# Side-chain swaps in a minibinder for a Bacillota HAD hydrolase

Target, a family IA, variant 3 HAD hydrolase from Bacillota (possibly one domain of the protein): MLELVVFDVDGLMLDTESVWKKAFDKAGDKYGIQNMGSTLFPKLIGKSGRDEKEVLDRYLSSDIQELVIQEWERIGYGMLEKEVPVKPGLIEILDFLDAHHIKKAVATTTRRELTEDRLKRVGVYDRFDYVLCGDEVINRKPDPEIYLSVLKKMNTDARNALVLEDSVVGVEAAYRAGIDCIQVPDIIAPTDVQKKQTVYTAKDLMEARDYIKENRV

Starting binder, 93 residues: EELIDVTPELQELGRARRAQLKKRVEKKGDEFRKKYRDEGGDLREYLQKIAAVMSPSELRRFRLYLYAQFENMKSPEERASRMAIADRVLDRR

A model of the two together, with the target as the first chain:
Amino acid sequence: MLELVVFDVDGLMLDTESVWKKAFDKAGDKYGIQNMGSTLFPKLIGKSGRDEKEVLDRYLSSDIQELVIQEWERIGYGMLEKEVPVKPGLIEILDFLDAHHIKKAVATTTRRELTEDRLKRVGVYDRFDYVLCGDEVINRKPDPEIYLSVLKKMNTDARNALVLEDSVVGVEAAYRAGIDCIQVPDIIAPTDVQKKQTVYTAKDLMEARDYIKENRV
Amino acid sequence: EELIDVTPELQELGRARRAQLKKRVEKKGDEFRKKYRDEGGDLREYLQKIAAVMSPSELRRFRLYLYAQFENMKSPEERASRMAIADRVLDRR
């Protein structure tokens, strides 16, 4: 019996990657560097810290990174302070899960301060029984730690849980945790690897809801 | 790996901006390091407090500063552990 659905945030519930992509284009345009959102940004998705630096070093000198990344962050944070866009179907799947008494948790690589602020501003923070954030785990996706930690806290067996993810690293984390996963792709299309690691690929959260209704309820 | 071509003027602007940011970050870092040396505490708590008073640009520079400091550590295991803590705590996106 399905008891728990675990949600990623960025690119799944919130359309934040589109904001960062647009901000990257705008930052590049300011300095005459074209098409950064279409060419470089996809290589950065799912990366941070040293991994992000390694990618950036391949394409931008450290001096240029200081200009572009500073402007990228200024624009992106400014846009997100003004509005936090949601992915289609979010409210509908949350309502469906509530109607069937299925618990809901969040597992995100984003730090707690931002996660709480953004989920509260879109009105869904209180809809979740548990929220686990990136600064609260040791190992990042694709390590299964974050999903295993949610199962432990929620006292839920992996076979009674379902993960909703958009990203390659998130799908792999769920797979390695032994939890069934529906992938809802955002910017990066799934490959044959993700299709083998998931039980379904949904175009949006409405389709994910419909799958759960027909196969898990 | 292909570096994107930029004008010399942009390269010089980037160099100047990077130098300015580096000085600000090192000053804040030194002030906080002295404070937490005197009071004691763990690395995670120290980094969380520093992150609260830095802009995103300063945090990005500060992470690079920390990585350089950690590279000089003798123990590969401790180096990796501290880098992981810094990555986890200082992620601003």
């Amino acid at each position: 019996m399905l008891e728990l659905v675990v949600f990623d945030v960025d690119g799944l519930m919130l359309d934040t990657e589109s904001v960062w992509k647009k901000a990257f284009d705008k930052a590049g345009d300011k300095y005459g560097i074209q098409n950064m959102g279409s060419t470089l940004f996809p290589k950065l998705i799912g990366k941070s810290g040293r991994d992000e630096k390694e990618v950036l070093d391949r394409y931008l000198s450290s001096d240029i990174q200081e200009l572009v990344i500073q402007e990228w962050e200024r624009i992106g944070y400014g846009m997100l302070e003004k509005e936090v866009p949601v992915k289609p179907g979010l409210i509908e799947i949350l309502d469906f899960l509530d109607a069937h008494h299925i618990k809901k948790a969040v597992a995100t690589t984003t730090r707690r301060e931002l996660t709480e602020d953004r989920l509260k501003r879109v009105g869904v923070y209180d809809r979740f029984d548990y929220v686990l954030c990136g600064d609260e785990v040791i190992n990042r996706k694709p390590d299964p730690e974050i999903y295993l930690s949610v199962l432990k806290k929620m006292n839920t067996d992996a076979r009674n849980a379902l993960v909703l993810e958009d990203s390659v690293v998130g799908v792999e984390a769920a797979y390695r945790a032994g939890i069934d996963c529906i992938q809802v792709p955002d910017i990066i299309a799934p490959t044959d690897v993700q299709k083998k690691q998931t039980v379904y690929t949904a175009k949006d959260l409405m389709e994910a809801r419909d799958y759960i209704k027909e196969n898990r309820v | 790996e292909e570096l994107i071509d930029v004008t010399p003027e942009l390269q010089e602007l980037g160099r100047a901006r990077r130098a300015q940011l580096k000085k600000r970050v090192e000053k804040k870092g030194d002030e906080f390091r002295k404070k937490y040396r005197d009071e004691g505490g763990d690395l995670r708590e120290y980094l969380q407090k520093i992150a609260a008073v830095m802009s995103p640009s300063e945090l990005r520079r500060f992470r690079l500063y920390l990585y350089a400091q950690f590279e000089n550590m003798k123990s590969p295991e401790e180096r990796a552990s501290r880098m992981a803590i810094a990555d986890r705590v200082l992620d601003r996106r």

The site has a greasy patch around target Ile33, Tyr59, Leu60, Ile64 and Leu67, which meets the binder's N-terminal loop and helix 1. An acidic stretch, target Asp63, Glu66 and Glu73, faces helices 1 and 3. Helix 4 and the C-terminal tail reach target Arg50, Glu52 and the segment from Asp135 to Arg140.

All structures and binding outcomes here are computed predictions, not experimental measurements.

## Trial 1: Glu1 to Leu, Arg17 to Lys

With Glu1 to Leu and Arg17 to Lys, the design ranks about level with the start, which remains the running best. Glu1 rests against target Arg58, whereas leucine only grazes it. In helix 1, Lys17 keeps the arginine's contact with target Leu67 but drops its hydrogen bond to Gln70. That bond appears dispensable, although the paired swaps could mask each other.

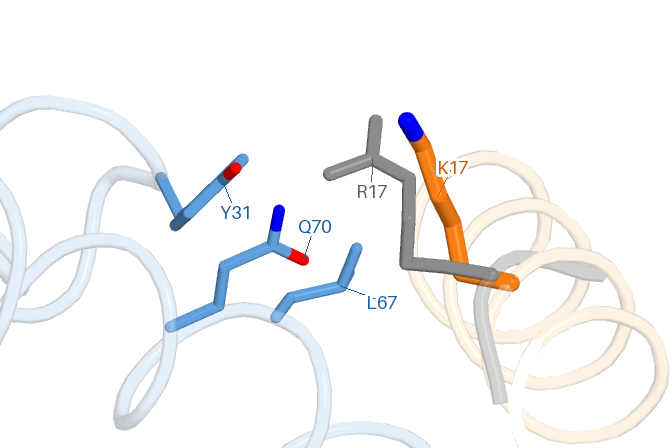
Arg17 to Lys beside target Tyr31, Leu67 and Gln70, with the old side chain gray, the new one orange and target residues blue. Only one of the repeated predictions is pictured each time, with dashes for its possible hydrogen bonds; only those that persist from model to model count as bonds in the text.

## Trial 2: Arg88 to Ser, Arg92 to Gln

Swapping Arg88 to Ser and Arg92 to Gln ranks higher, and both enter the running best. Arg88, in helix 4, lies against target Asp135 and Ile138 and hydrogen-bonds to the Ile138 backbone. Serine only brushes that region. In the tail, Gln92 keeps the backbone hydrogen bond to target Tyr77 but no longer leans on it.

Both positions lose contact, so the contacts do not readily explain the gain. Removing positive charge near target Arg111 and Arg140 may help, but neither swap is isolated.

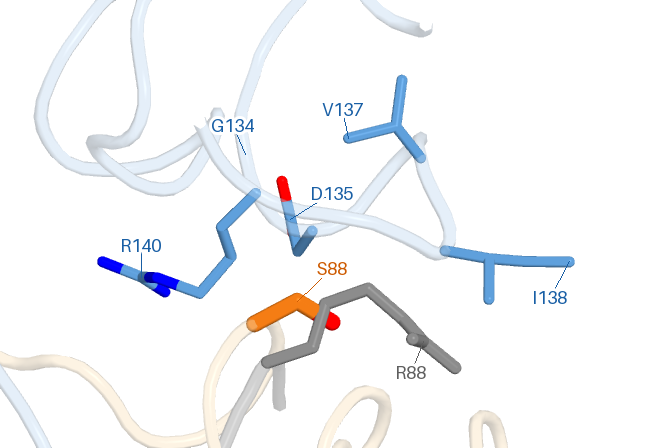
Arg88 to Ser, with target Gly134, Asp135, Val137, Ile138 and Arg140.

## Trial 3: Gln48 to Asp, Ser88 to Asp

Gln48 to Asp with Ser88 to Asp is far inferior by the score, and the pair is dropped. Gln48, in helix 2, skims target Asp135, while Asp48 makes no lasting contact. Asp88 gains a salt bridge to target Arg140. Both new carboxylates replace residues near target Asp135, so repulsion may outweigh that bridge.

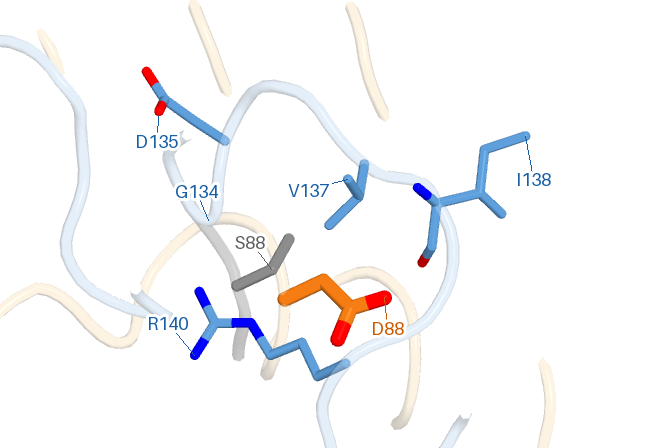
Ser88 to Asp near target Asp135, Ile138 and Arg140.

## Trial 4: Leu10 to Val

Leu10 to Val leaves the ranking about the same, so leucine stays. From helix 1, leucine spans target Tyr31, Ile64 and Leu67, while the shorter valine reaches only Tyr31. Binder Gln11 also loses its hydrogen bond to target Ser61. This position seems to tolerate a smaller hydrophobic side chain.

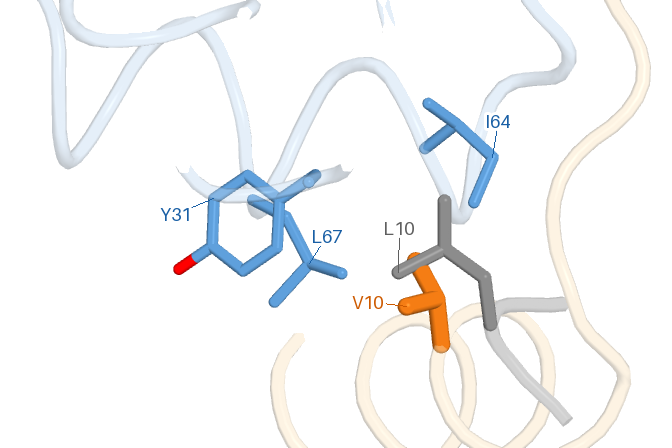
Leu10 to Val among target Tyr31, Ile64 and Leu67.

## Trial 5: Gly14 to Ala, Met83 to Phe, Asp91 to Tyr

The combination of Gly14 to Ala, Met83 to Phe and Asp91 to Tyr ranks lower and is set aside. In helix 1, alanine turns glycine's faint contacts into packing against target Asp63, Ile64 and Leu67, but binder Leu13 and Arg17 lose contacts nearby. Phe83 sits against target Arg50, as methionine does.

Tyr91 trades the aspartate's salt bridge to target Arg140 and backbone hydrogen bond to Arg111 for contact with Ser48. Any of the three swaps could account for the decline.

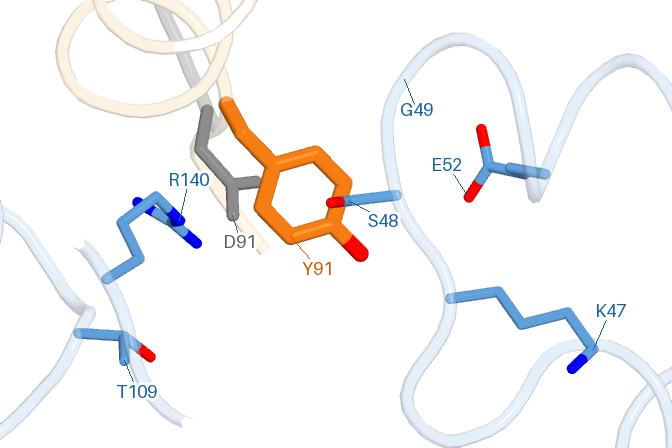
Asp91 to Tyr, with target Ser48, Gly49, Glu52 and Arg140.

## Trial 6: Gly14 to Ala

On its own, Gly14 to Ala ranks lower, and the running best is unchanged. The methyl group again meets target Asp63, Ile64 and Leu67. Around it, binder Arg18 gains a salt bridge to target Glu66, binder Arg60 loses its own to that glutamate, and binder Gln11 lets go of target Ser61. In this sequence, the added bulk may shift helix 1 enough to unsettle the polar contacts.

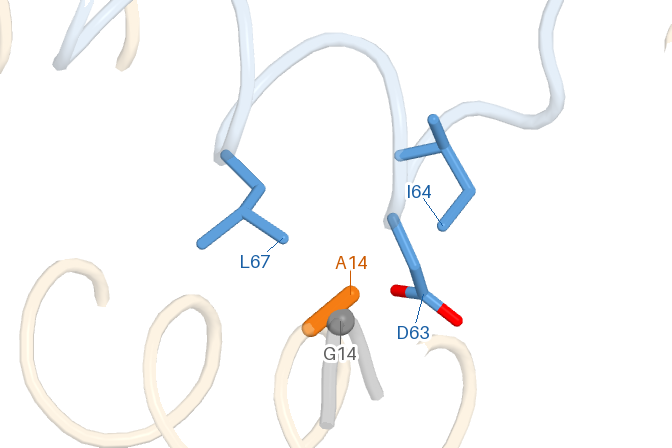
Gly14 to Ala facing target Asp63, Ile64 and Leu67.

## Trial 7: Ile4 to Tyr, Met83 to Trp, Asp87 to Phe

Ile4 to Tyr, Met83 to Trp and Asp87 to Phe together rank far lower, and none is kept. Tyr4 preserves the isoleucine's contacts with target Ile33, Tyr59 and Leu60, adding contact with Met36 and a hydrogen bond to Thr39.

In helix 4, Trp83 loses methionine's hold on target Arg50. Phe87 lies against target Arg140 where aspartate made a backbone hydrogen bond. Bulky rings and the loss of an acid may suit this basic surface poorly, though the swaps cannot be separated.

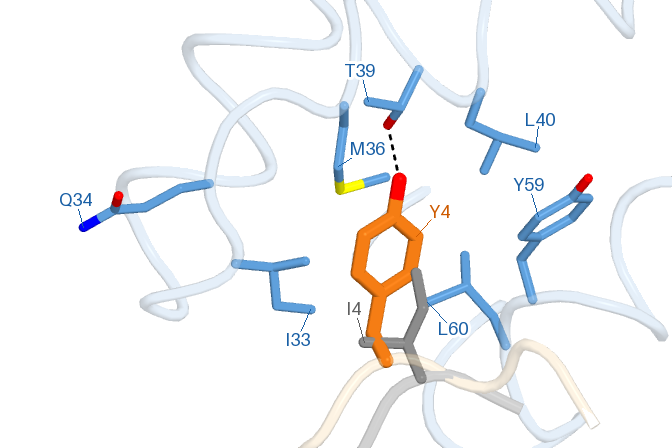
Ile4 to Tyr near target Ile33, Met36, Thr39, Tyr59 and Leu60.

## Trial 8: Arg93 to Ser

Arg93 to Ser is inferior by the score, so arginine is retained. This last binder residue lies against target Trp20 and Trp72 and forms salt bridges with Glu52 and Glu73. A long cationic side chain suits such a mix of rings and acids. Serine offers neither reach nor charge and loses these contacts. Binder Arg60 switches from target Glu66 to the vacated glutamates, apparently without making up the loss.

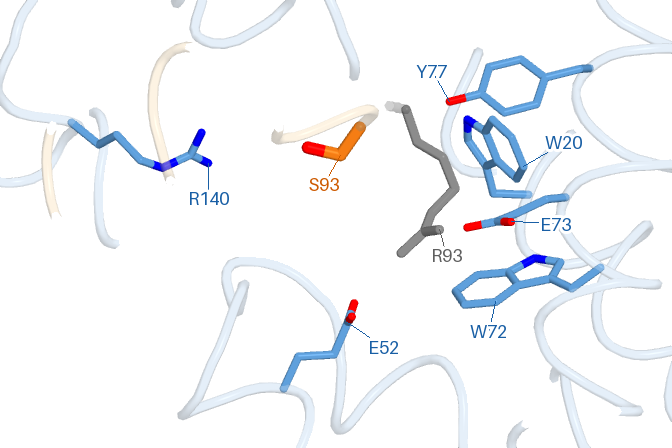
Arg93 to Ser, with target Trp20, Glu52, Trp72 and Glu73.

## Trial 9: Leu3 to Val, Pro56 to Ser, Val89 to Ile

The ranking holds roughly steady with Leu3 to Val, Pro56 to Ser and Val89 to Ile, and the running best stands. Val3 touches target Ser61 instead of Tyr59 and Leu60. In helix 3, Ser56 replaces proline's packing against target Glu73 and Tyr77 with a hydrogen bond to Glu73. Position 89 remains marginal, near target Asp135. The exchanges may be minor or may cancel.

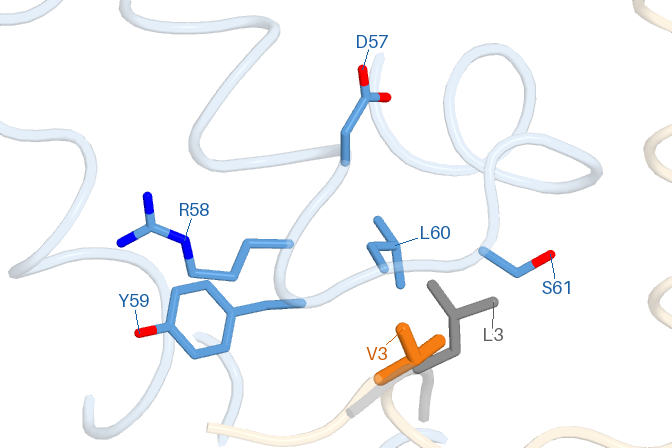
Leu3 to Val alongside target Tyr59, Leu60 and Ser61.

## Trial 10: Tyr67 to Asp

Changing Tyr67 to Asp ranks lower and is not carried forward. The helix 3 tyrosine covers target Gly49 and Arg50 and hydrogen-bonds to the Arg50 backbone. Aspartate substitutes a salt bridge to Arg50, while binder Arg63 and Met83 lose their contacts with this same spot. The ring's broad surface and hydrogen bond seem worth more here than a charge pair.

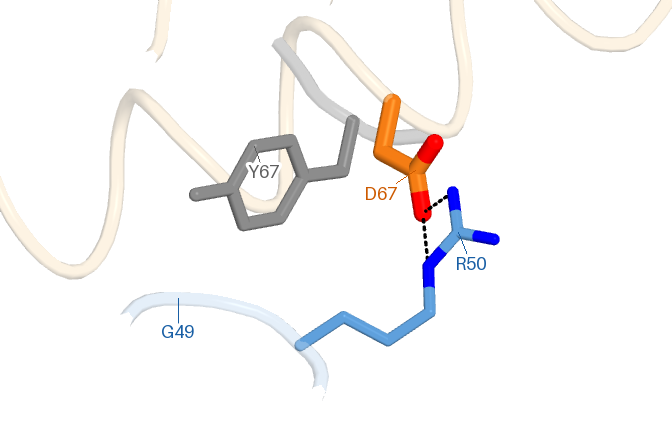
Tyr67 to Asp next to target Gly49 and Arg50.

## Trial 11: Arg93 to Trp

With Arg93 to Trp, the design ranks lower, and arginine again stays. Tryptophan does not take over the place beside target Trp20 and Trp72. It settles against target Arg111, with a backbone hydrogen bond to Tyr77, and the salt bridges to Glu52 and Glu73 disappear. Since small and large neutral replacements both fall short, positive charge probably matters more than size alone.

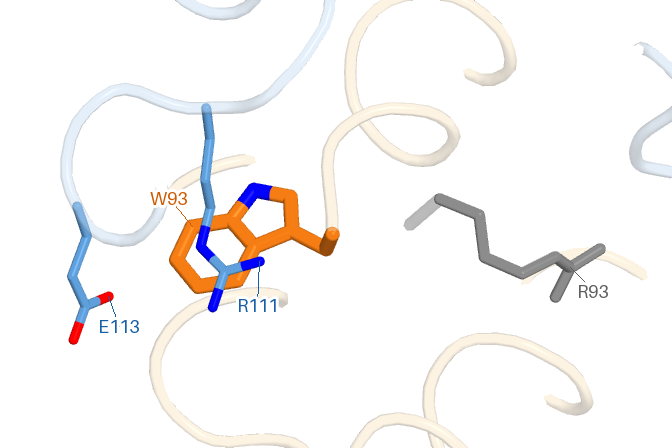
Arg93 to Trp near target Arg111 and Glu113, with the old binder laid onto the new pose.

## Trial 12: Glu1 to Gly, Gly14 to Ala

Pairing Glu1 to Gly with Gly14 to Ala is inferior by the score, and both are dropped. Gly1 gives up contact with target Arg58 and Tyr59. Ala14 fits against target Asp63, Ile64 and Leu67, and binder Arg18 again bridges to target Glu66 while binder Gln11 releases target Ser61. The resemblance to trial 6 suggests that alanine contributes to the decline.

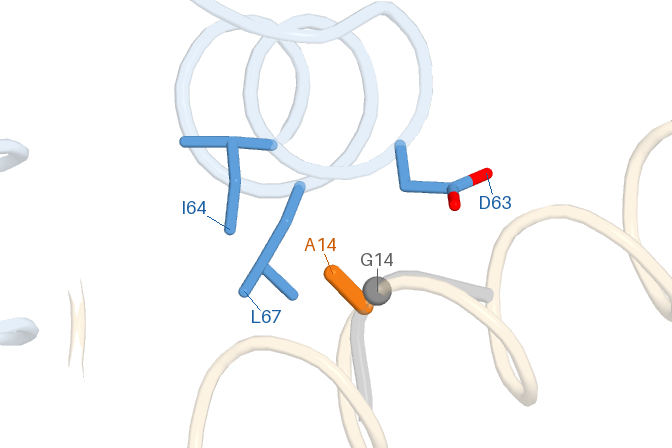
Gly14 to Ala, shown with target Asp63, Ile64 and Leu67.

## Trial 13: Leu3 to Lys

Leu3 to Lys ties, more or less, with the running best, which keeps leucine. Lysine leaves target Tyr59 and Leu60 to lie along Arg58 and hydrogen-bond to the Asp57 backbone. Together with the valine in trial 9, this suggests that position 3 accepts varied chemistry.

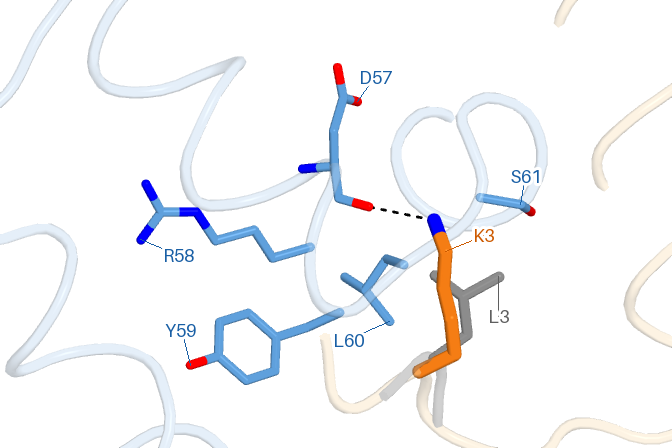
Leu3 to Lys beside the target stretch from Asp57 to Ser61.

## Trial 14: Arg18 to Tyr, Ala80 to Glu, Asp91 to Tyr

Arg18 to Tyr, Ala80 to Glu and Asp91 to Tyr prove superior by the score, and all three join the running best. In helix 1, Tyr18 still covers target Ser62, Asp63 and Glu66, without the arginine's salt bridge to Asp63. In helix 4, Glu80 reaches target Arg50 for a salt bridge where alanine had no stable contact.

Tyr91 surrenders the aspartate's bonds to target Arg111 and Arg140 but nestles among Ser48, Gly49, Glu52 and Arg140, hydrogen-bonding to Glu52. That is a fuller fit than in trial 5, so its value may depend on the accompanying swaps. No single swap can take the credit.

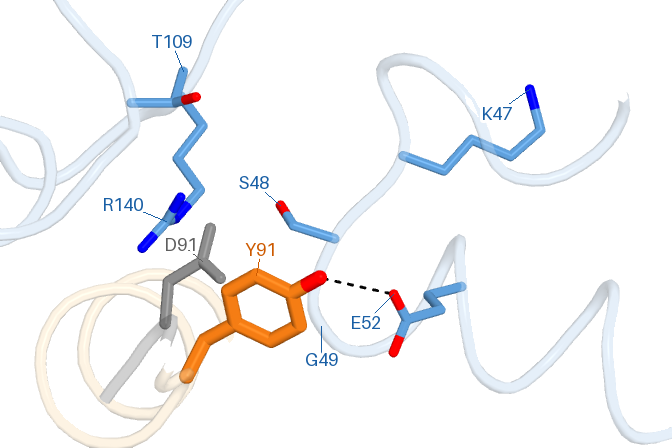
Asp91 to Tyr amid target Lys47, Ser48, Gly49, Glu52 and Arg140.

## Trial 15: Gly14 to Ala

In this sequence, Gly14 to Ala ranks higher and becomes part of the running best. Glycine only skims target Asp63 and Leu67, while alanine sits snugly against both and against Ile64. Binder Leu13 loses contact with target Leu67, and binder Arg15 loses a backbone hydrogen bond to target Asp63.

The methyl's contacts match trial 6, so the reversal probably reflects the trial 14 swaps. Binder Arg18 is no longer there to compete with binder Arg60 for target Glu66, and the Gln11 bond to target Ser61 is already gone. The packing may therefore come at less cost.

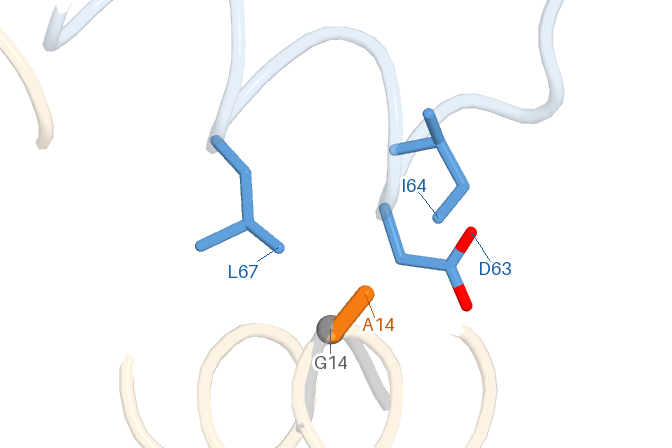
Gly14 to Ala against target Asp63, Ile64 and Leu67.

## The resulting design

The overall best is the trial 15 design: EELIDVTPELQELARARYAQLKKRVEKKGDEFRKKYRDEGGDLREYLQKIAAVMSPSELRRFRLYLYAQFENMKSPEERESRMAIADSVLYQR

It carries Gly14 to Ala, Arg18 to Tyr, Ala80 to Glu, Arg88 to Ser, Asp91 to Tyr and Arg92 to Gln. It ranks far higher than the start, and its interface is predicted with confidence.

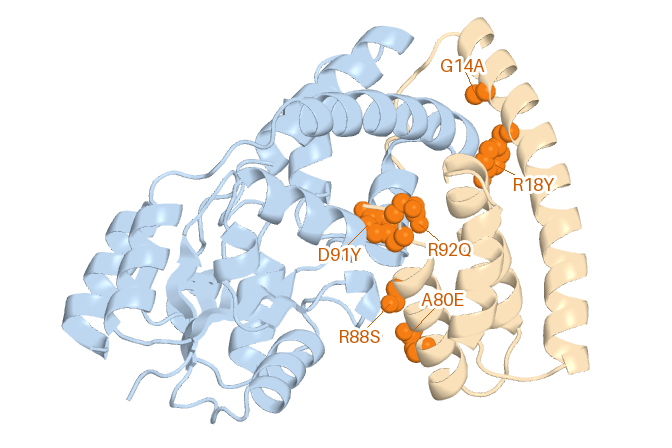
The final complex, with the target pale blue, the binder pale orange and side chains that differ from the start as orange spheres.

## What this target wants from a binder

The clearest preferences in the predictions are for arginine at binder position 93, against target Trp20, Trp72, Glu52 and Glu73, and tyrosine at 67, over target Arg50. In the best model, binder Glu80, Met83 and Asp87 also surround Arg50, Tyr91 bonds to target Glu52, and Arg60 pairs with target Glu66 and Glu73. Small, neutral Ser88 bonds to the backbone of target Gly134 and Val137.

On the greasy patch, the favored design uses hydrophobic Ile4, Val6 and Leu10, with Ile4 also pairing its backbone with target Tyr59. Positions 3 and 10 allow some variation. Alanine at 14 is favored only in the sequence carrying Tyr18, Glu80 and Tyr91.

The predictions argue against serine or tryptophan at 93 and aspartate at 67. Less certainly, because the swaps came in groups, they disfavor acids at 48 and 88 near target Asp135, and large aromatics at 83 and 87. A new salt bridge is no guarantee of stronger predicted binding, and a swap's value can change with the rest of the sequence.